Substitutions in a minibinder designed against the acetolactate synthase small subunit

The target was the small subunit of acetolactate synthase from Gammaproteobacteria.

Target sequence: MRRILSILLENESGALSRVIGLFSQRGYNIETITLAPTEDPTLSKMTIQTIGDEKNIEQIEKQLHKLIDVLRVVQIDQFSHIEREIMLVKVQINTSSKRDDIKHTTEVFRGQIVDMTSTTYILQLSGTTKKLNSFLKVIRKISDIIEISRSGIVGISRG

Starting binder sequence: GKRVRLEIQEYGGLMLQASVYDEDDERLAALSVIFPPDRADEMRRDAREGARALKALVLRRLQ

Computed backbone of the complex, before any changes:
């Protein structure tokens, strides 16, 4: 079962490692983790995408609240929410046919070509992890991928 | 045993991105940290330690 946790925490040395250590000690999974400062320079928001059963996720939330740096924990996937991940993909362009296929695929997924040379394209896509993974599956059938850079997800509740 | 690869990319004093891949280049986990400007050196060290901890967490899961 997939969960998304939004965590407000103080910008203290070692806070990121303490959160990851908690997951590791308890055998919890982390698929993505993002951390960025808020408008308050002393506070950051962390988004964790994890997989676990309901009991595990309840334990994770309880343990996170015990960390001294953690001010707030919300399971945003339990509510109406928005989630996004950004991805940049560099692909090899060997033929004009591959170029056309890459362009059409990128357009269908509503992505953007953000850089072009005679032999490479860099593609930008944002969306859910599932959308990005689906895009990569299609792109791999067309051309060689030289490099992928992905952010992990960020999420926010609606309302 | 199973093997994973940790890749870390840093963009000046602005952010660190890390990904853990399996042998087939499928992403198993990712970490992204944007640094507050006045604490970038501390946060960069924490982010690098966090990336290594993430790799260790993934390896434990694959056992």
């Amino acid at each position: 079962m997939r969960r998304i946790l939004s965590i407000l925490l103080e910008n203290e040395s070692g806070a990121l490692s303490r959160v990851i250590g908690l997951f590791s000690q308890r055998g919890y999974n982390i698929e993505t983790i993002t951390l960025a400062p808020t408008e308050d320079p002393t506070l950051s928001k962390m988004t964790i995408q994890t997989i676990g059963d309901e009991k595990n996720i309840e334990q994770i939330e309880k343990q996170l609240h015990k960390l001294i740096d953690v001010l707030r924990v919300v399971q945003i996937d339990q509510f109406s929410h928005i989630e996004r991940e950004i991805m940049l993909v560099k692909v090899q362009i060997n033929t004009s046919s591959k170029r056309d296929d890459i362009k059409h695929t990128t357009e269908v997924f509503r992505g953007q070509i953000v850089d072009m040379t005679s032999t490479t394209y860099i593609l930008q896509l944002s969306g859910t992890t599932k959308k990005l993974n689906s895009f990569l599956k299609v792109i791999r059938k067309i051309s060689d991928i030289i490099e992928i850079s992905r952010s992990g997800i960020v999420g926010i509740s609606r309302g | 045993g199973k093997r994973v690869r940790l890749e870390i990319q840093e963009y000046g004093g602005l952010m660190l991105q890390a990904s853990v891949y399996d042998e087939d280049d499928e992403r198993l986990a990712a970490l992204s940290v944007i640094f507050p400007p006045d604490r970038a050196d501390e946060m960069r060290r924490d982010a690098r330690e966090g990336a290594r901890a993430l790799k260790a967490l993934v390896l434990r899961r694959l056992q």

All structures and changes in binding described here were computed from predicted interfaces, and none was measured.

The first trial changed the binder's arginine 39 to alanine and leucine 57 to aspartate. The mutant was predicted to bind about as avidly as the starting design, which remained the baseline. Arg39, in a loop, had packed against target Asn11 and hydrogen-bonded to its backbone, whereas alanine made no lasting contact. In the binder's helix, Leu57 had covered target Phe23, Ser24, Asn29 and Ile30; aspartate kept only Ser24, adding a hydrogen bond to it. Binder Arg61 also gained a bond to the backbone of target Ile30, so polar contacts may have offset the lost packing.

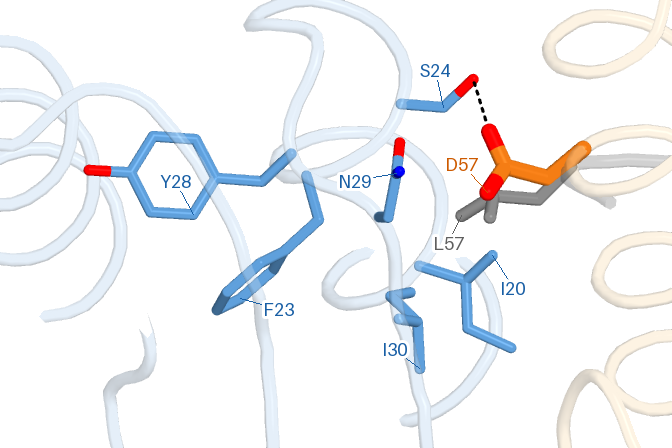
Leucine 57 to aspartate near target Phe23, Ser24 and Ile30, with the old side chain gray, the new one orange and target residues blue. These views use one predicted model apiece and draw its polar contacts as dashes; the discussion ignores those that don't recur across predictions.

The second trial changed alanine 30 to valine. The predicted verdict was an improved binder, and it became the baseline. This position lies in the binder's third strand, which pairs with a target strand. Valine kept the backbone hydrogen bonds to target Glu31 and Ile33 and added packing against target Thr32 and Ser151. Its branched side chain suits a β-strand and probably filled space that alanine had left empty.

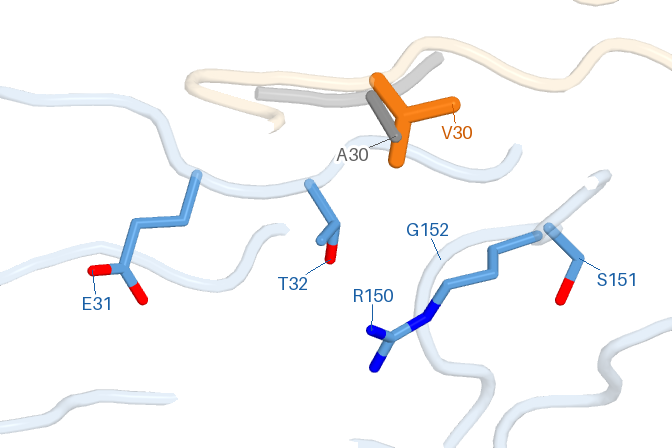
Alanine 30 to valine beside target Glu31, Thr32 and Ser151.

The third trial combined serine 32 to threonine with alanine 53 to isoleucine. The computed consequence was strengthened binding, and both were carried forward. Thr32 retained serine's hydrogen bonds to the backbone of target Ile33, Leu35 and Ser151, while offering a greater preference for strands. In the helix, Ala53 had touched target Ile20, and the larger isoleucine reached target Gly21 as well. Either a steadier strand or broader hydrophobic packing could explain the gain, since neither substitution was tested alone.

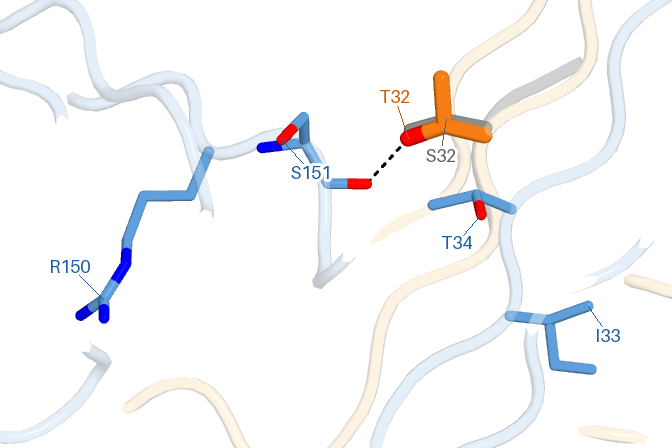
Serine 32 to threonine among target Ile33, Thr34, Arg150 and Ser151.

In the fourth trial, leucine 28 was changed to tyrosine. Relative to the baseline, this was predicted to disfavor complex formation strongly, and leucine was kept. Both side chains, in the third strand, only grazed target Ile30 and Glu31, so the contacts did not explain the loss. The bulky ring may have disturbed the binder's own packing.

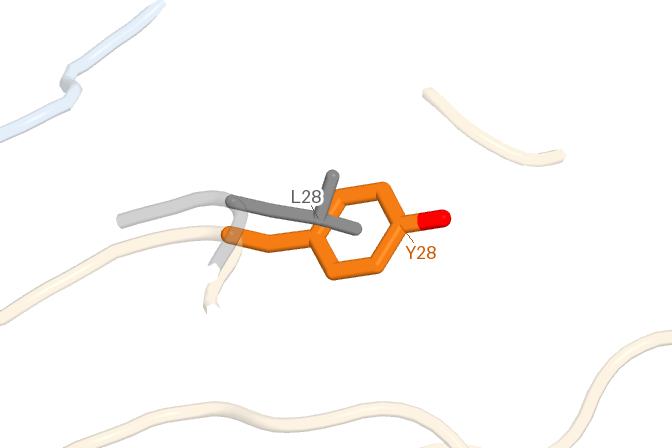
Leucine 28 to tyrosine, with no target residue near enough to be drawn.

The fifth trial, valine 30 to isoleucine, was computed to be worse than the baseline and was set aside. Isoleucine preserved valine's backbone bonds and its packing on target Thr32 and Ser151, and also reached target Arg150. With both alanine and isoleucine faring worse than valine, the site appeared to reward a close fit, which one additional carbon may have exceeded.

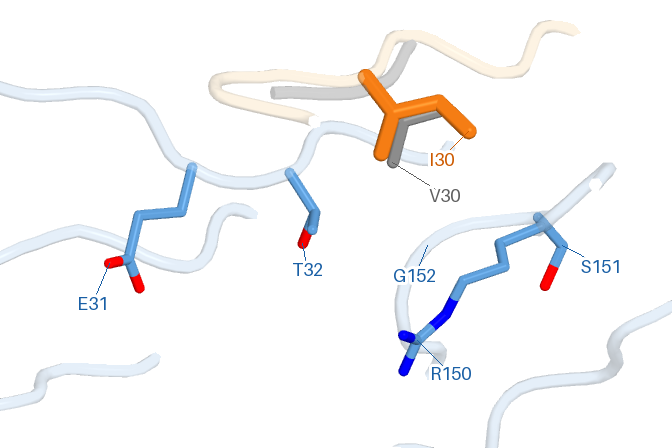
Valine 30 to isoleucine beside target Thr32, Arg150 and Ser151.

The sixth trial changed proline 36 to isoleucine. This mutant was expected to bind more avidly than the baseline and replaced it. From the loop after the third strand, both residues packed against target Asn11 and Pro37, and binder Arg39 actually lost a salt bridge to target Glu12. The contacts therefore gave no clear reason for the gain, although isoleucine may have fitted the same surface better or relaxed a backbone constrained by proline.

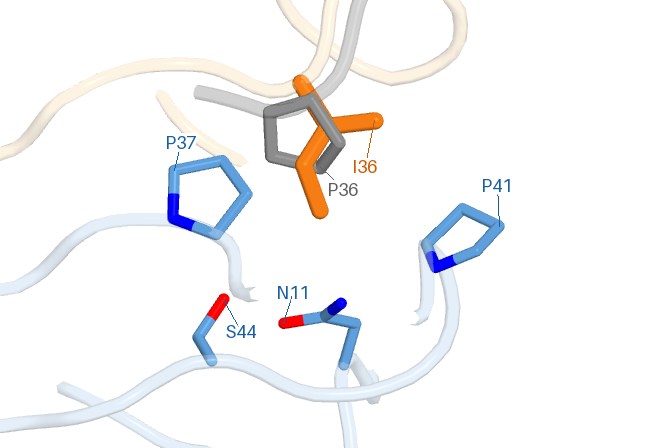
Proline 36 to isoleucine near target Asn11 and Pro37.

The seventh trial changed leucine 57 to isoleucine. The model's verdict was an equivalent binder, and the baseline stood. Both isomers packed against target Phe23, Ser24 and Ile30, suggesting that this patch was indifferent to where the side chain branched.

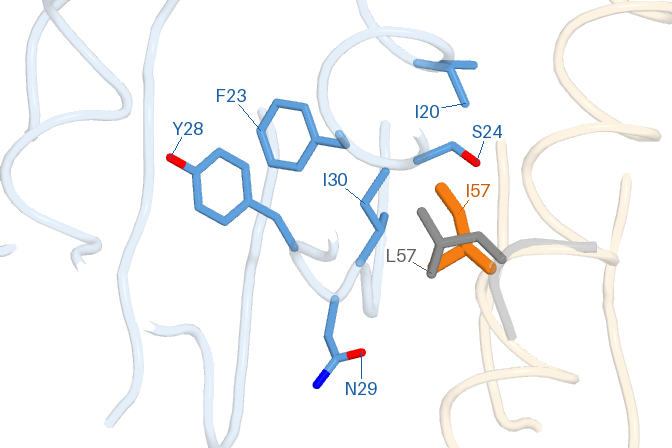
Leucine 57 to isoleucine near target Phe23, Ser24 and Ile30.

In the eighth trial, methionine 15 was changed to alanine. The predicted consequence was preserved binding, and the substitution was not adopted. Neither residue, in the second strand, made a persistent contact with the target, so shortening the side chain apparently removed nothing the interface needed.

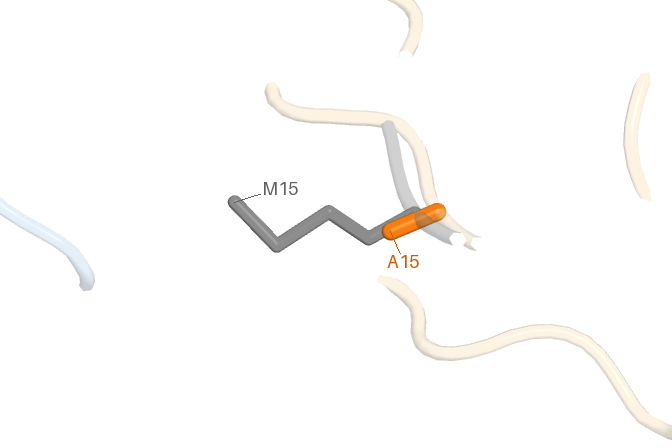
Methionine 15 to alanine, with no target residue within drawing distance.

The ninth trial, lysine 55 to alanine, seemed in the model to leave complex formation unaffected, and the baseline was retained. This helix position had no stable target contact in either form. Nearby, binder Leu57 gained packing on target Gly27 while binder Ile53 lost it on target Gly21, with no evident net effect.

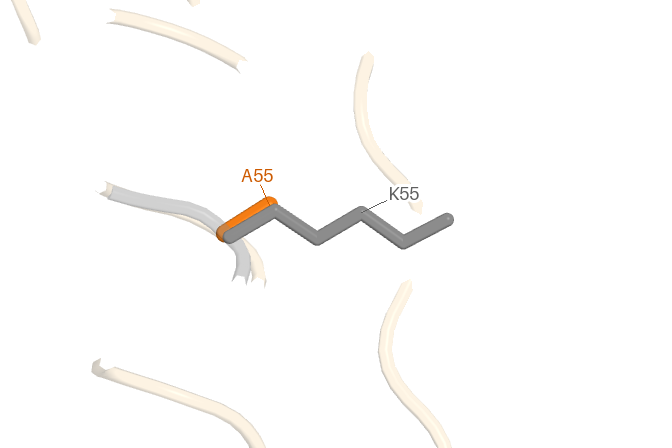
Lysine 55 to alanine, with no target residue close enough to show.

The tenth trial changed leucine 14 to isoleucine. It was computed to be equivalent to the baseline and was not carried forward. Neither side chain engaged the target from this second-strand position, and new packing between binder Glu42 and target Ser13 brought no apparent advantage.

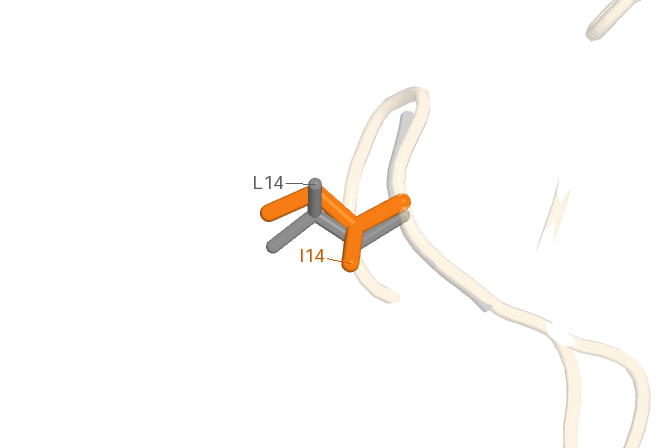
Leucine 14 to isoleucine, with no target residue in drawing range.

The eleventh trial changed leucine 31 to methionine. The mutant was predicted to bind much as the baseline did, so leucine stayed. From the third strand, Leu31 had reached a hydrophobic cluster of target Leu16, Ile20 and Ile33. Methionine lost Ile20 but kept the others, and binder Val33 gained contact with Leu16. The cluster seemed to accept another nonpolar side chain of similar size.

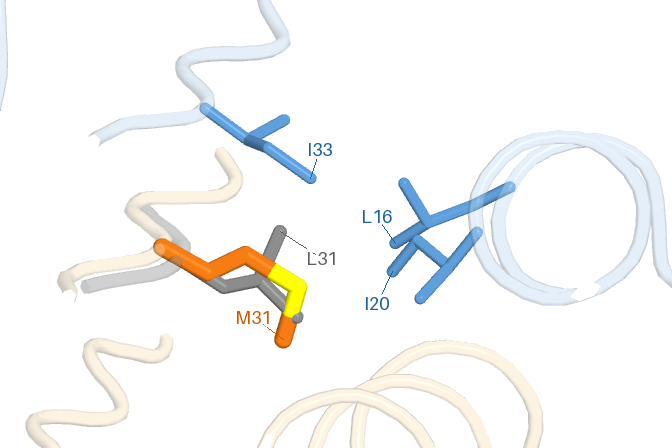
Leucine 31 to methionine beside target Leu16, Ile20 and Ile33.

For the twelfth trial, isoleucine 34 to tyrosine, the predicted verdict was an impaired binder, and it was discarded. Ile34, in the third strand, had packed on target Ala36 and Pro37. Tyrosine kept the backbone bond to target Leu35 but exchanged Pro37 for target Thr34. The hydrogen bond from binder Gln17 to target Ser149 and the packing of binder Val30 on target Ser151 also disappeared, suggesting that the ring had shifted the binder's sheet against the target.

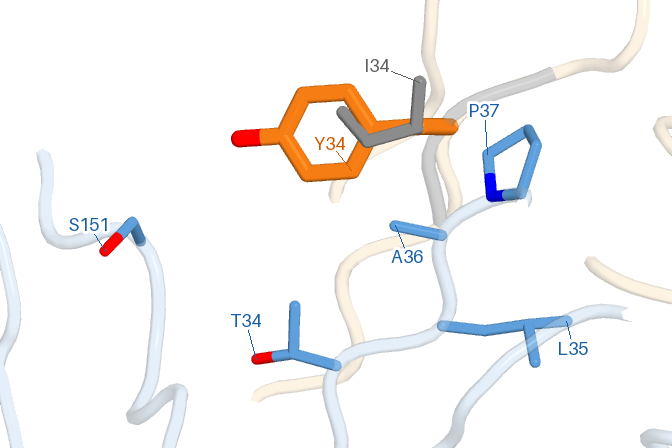
Isoleucine 34 to tyrosine near target Thr34, Ala36 and Pro37.

The thirteenth trial changed leucine 57 to asparagine. Its computed consequence was unchanged binding, and the baseline stayed in place. Asparagine gave up leucine's packing on target Phe23, but still touched target Ser24 and Ile30 and formed hydrogen bonds to Ser24 and the backbone of target Tyr28 and Ile30. As with aspartate earlier, polar bonds seemed able to stand in for hydrophobic contact here.

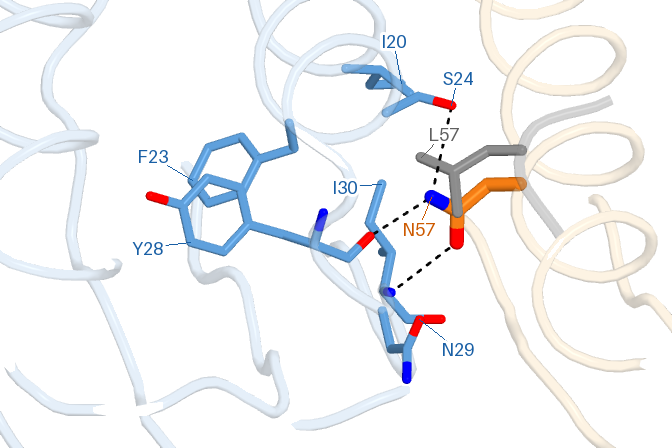
Leucine 57 to asparagine near target Ser24, Tyr28 and Ile30.

The fourteenth trial changed isoleucine 34 to valine. Relative to the baseline, complex formation was predicted to be unaffected, and isoleucine was retained. Valine kept the backbone bond to target Leu35 and the packing on target Ala36 and Pro37. Together with the tyrosine result, this suggested that a compact, branched side chain suited the site.

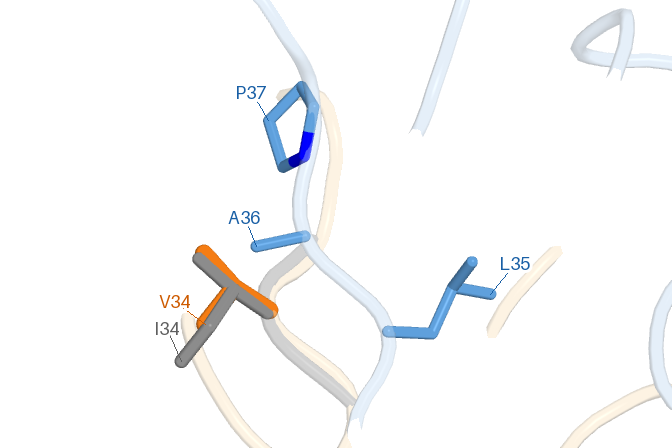
Isoleucine 34 to valine beside target Leu35, Ala36 and Pro37.

The fifteenth trial paired leucine 31 to glutamine with threonine 32 to lysine. The variant was computed to be far worse than the baseline and was dropped. It could not be placed reliably on the target, leaving its contacts unknown. Glutamine would bring a polar amide to the hydrophobic cluster around target Ile33, and lysine would put a long, charged chain where threonine had bonded to the backbone of target Ser151. Either could have disrupted the strand pairing.

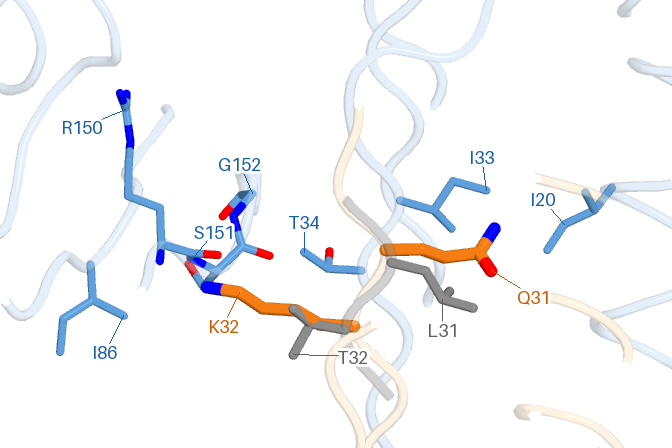
Leucine 31 to glutamine and threonine 32 to lysine, laid onto the earlier design's pose near target Ile20, Ile33 and Ser151.

The sixteenth trial changed glutamate 49 to arginine. The mutant was expected to bind about as well as the baseline, which was kept. Both helix residues packed on target Ser17, and arginine added a hydrogen bond to it. Binder Glu42 gained bonds to target Ser13 and Gly14, while binder Asp46 lost its bond to Gly14. Facing an uncharged serine, this position seemed to tolerate either charge.

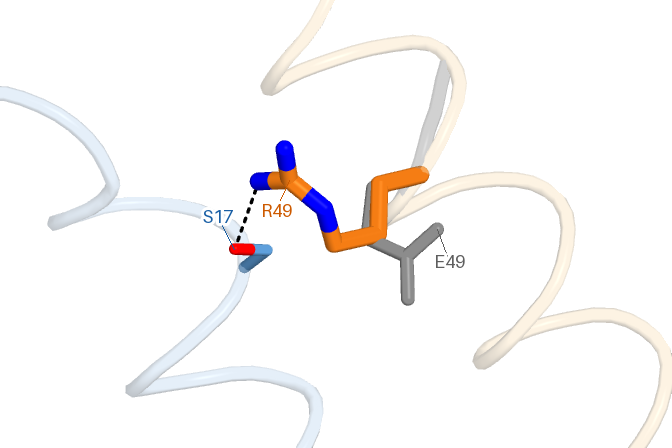
Glutamate 49 to arginine beside target Ser17.

The seventeenth trial combined glutamine 17 to alanine with arginine 61 to tyrosine. The predicted verdict was a weaker binder, and neither was adopted. Alanine removed the second strand's hydrogen bond to target Ser149, while Tyr61, in the helix, packed on target Asn29 as arginine had. Binder Val30 and Ile53 also lost packing on target Ser151 and Gly21, respectively, although the helix gained contacts elsewhere. The missing Gln17 bond was a plausible cause, but the two effects were not separated.

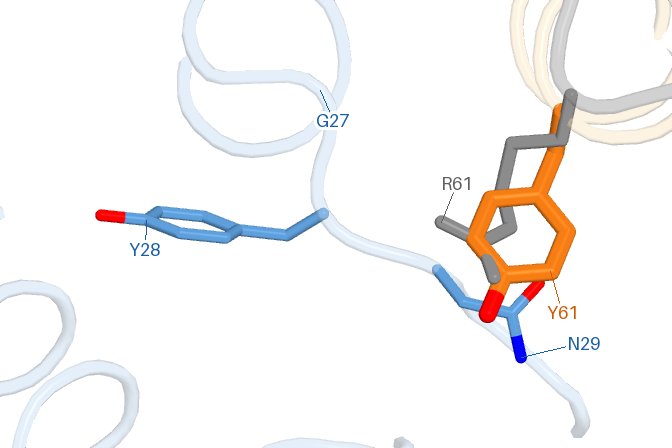
Arginine 61 to tyrosine near target Gly27, Tyr28 and Asn29.

The eighteenth trial changed methionine 15 to alanine together with aspartate 25 to glycine. The computed consequence was preserved binding, and the baseline was unchanged. Neither position held a lasting target contact before or after. Since Ala15 alone had been neutral, glycine in the loop at position 25 appeared to be tolerated too.

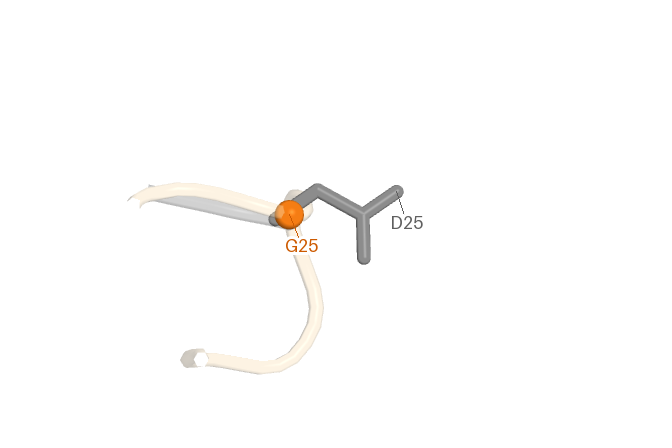
Aspartate 25 to glycine, with no target residue near enough to appear.

The nineteenth trial combined tyrosine 21 to valine with arginine 39 to serine. The pair was predicted to disfavor complex formation strongly and was not kept. No dependable bound arrangement emerged. Tyr21, in the second strand, had only brushed target Ile148, whereas Arg39 had bonded to and packed on target Asn11. Because Arg39 had been removed without net loss in the first trial, Tyr21 may have mattered for the binder's own fold, but neither substitution was isolated.

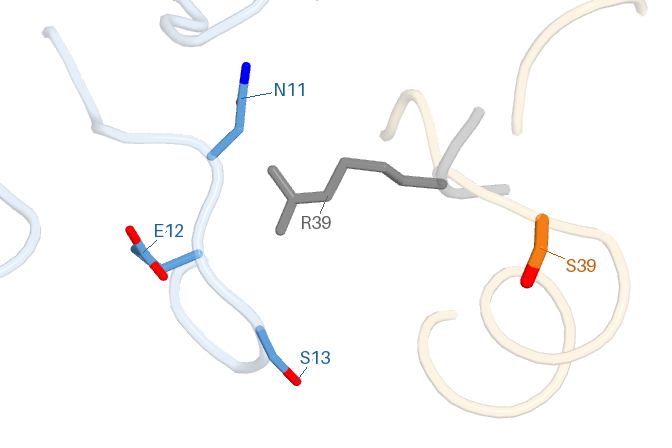
Arginine 39 to serine, laid onto the earlier design's pose near target Asn11, Glu12 and Ser13.

The best design was thus the one from the sixth trial, carrying alanine 30 to valine, serine 32 to threonine, alanine 53 to isoleucine and proline 36 to isoleucine. It was predicted to bind far better than the starting design, with a confidently modelled interface.

Final binder sequence: GKRVRLEIQEYGGLMLQASVYDEDDERLAVLTVIFIPDRADEMRRDAREGARILKALVLRRLQ

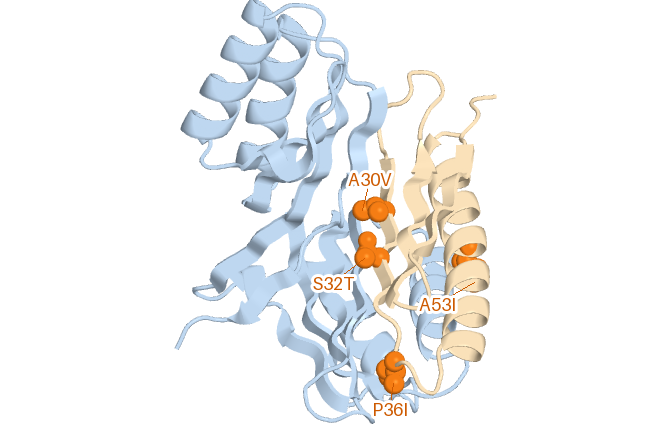
The whole final complex, with the target pale blue, the binder pale orange and the side chains that differ from the start as orange spheres.

The predictions favored a binder whose third strand paired with target residues Glu31 to Leu35 and carried closely fitting side chains. On the binder, this meant valine at 30, a nonpolar leucine or methionine at 31, isoleucine or valine at 34, and isoleucine at 36 against target Asn11 and Pro37. Threonine at 32 and isoleucine at 53, the latter on target Ile20 and Gly21, were favored as a pair. The binder's helix also met the target through hydrogen bonds from Asp46 to the stretch from Gly14 to Ser17 and from Arg60 to Ser24, while binder Arg27 formed a salt bridge with target Glu85, though none of these was tested. Binder position 57 accepted nonpolar or hydrogen-bonding side chains, 49 accepted either charge, and 14, 15, 25 and 55 tolerated the changes tried. The predictions argued against tyrosine at 28 or 34, isoleucine at 30, glutamine at 31 combined with lysine at 32, and the paired replacements of Gln17 and Arg61 or of Tyr21 and Arg39.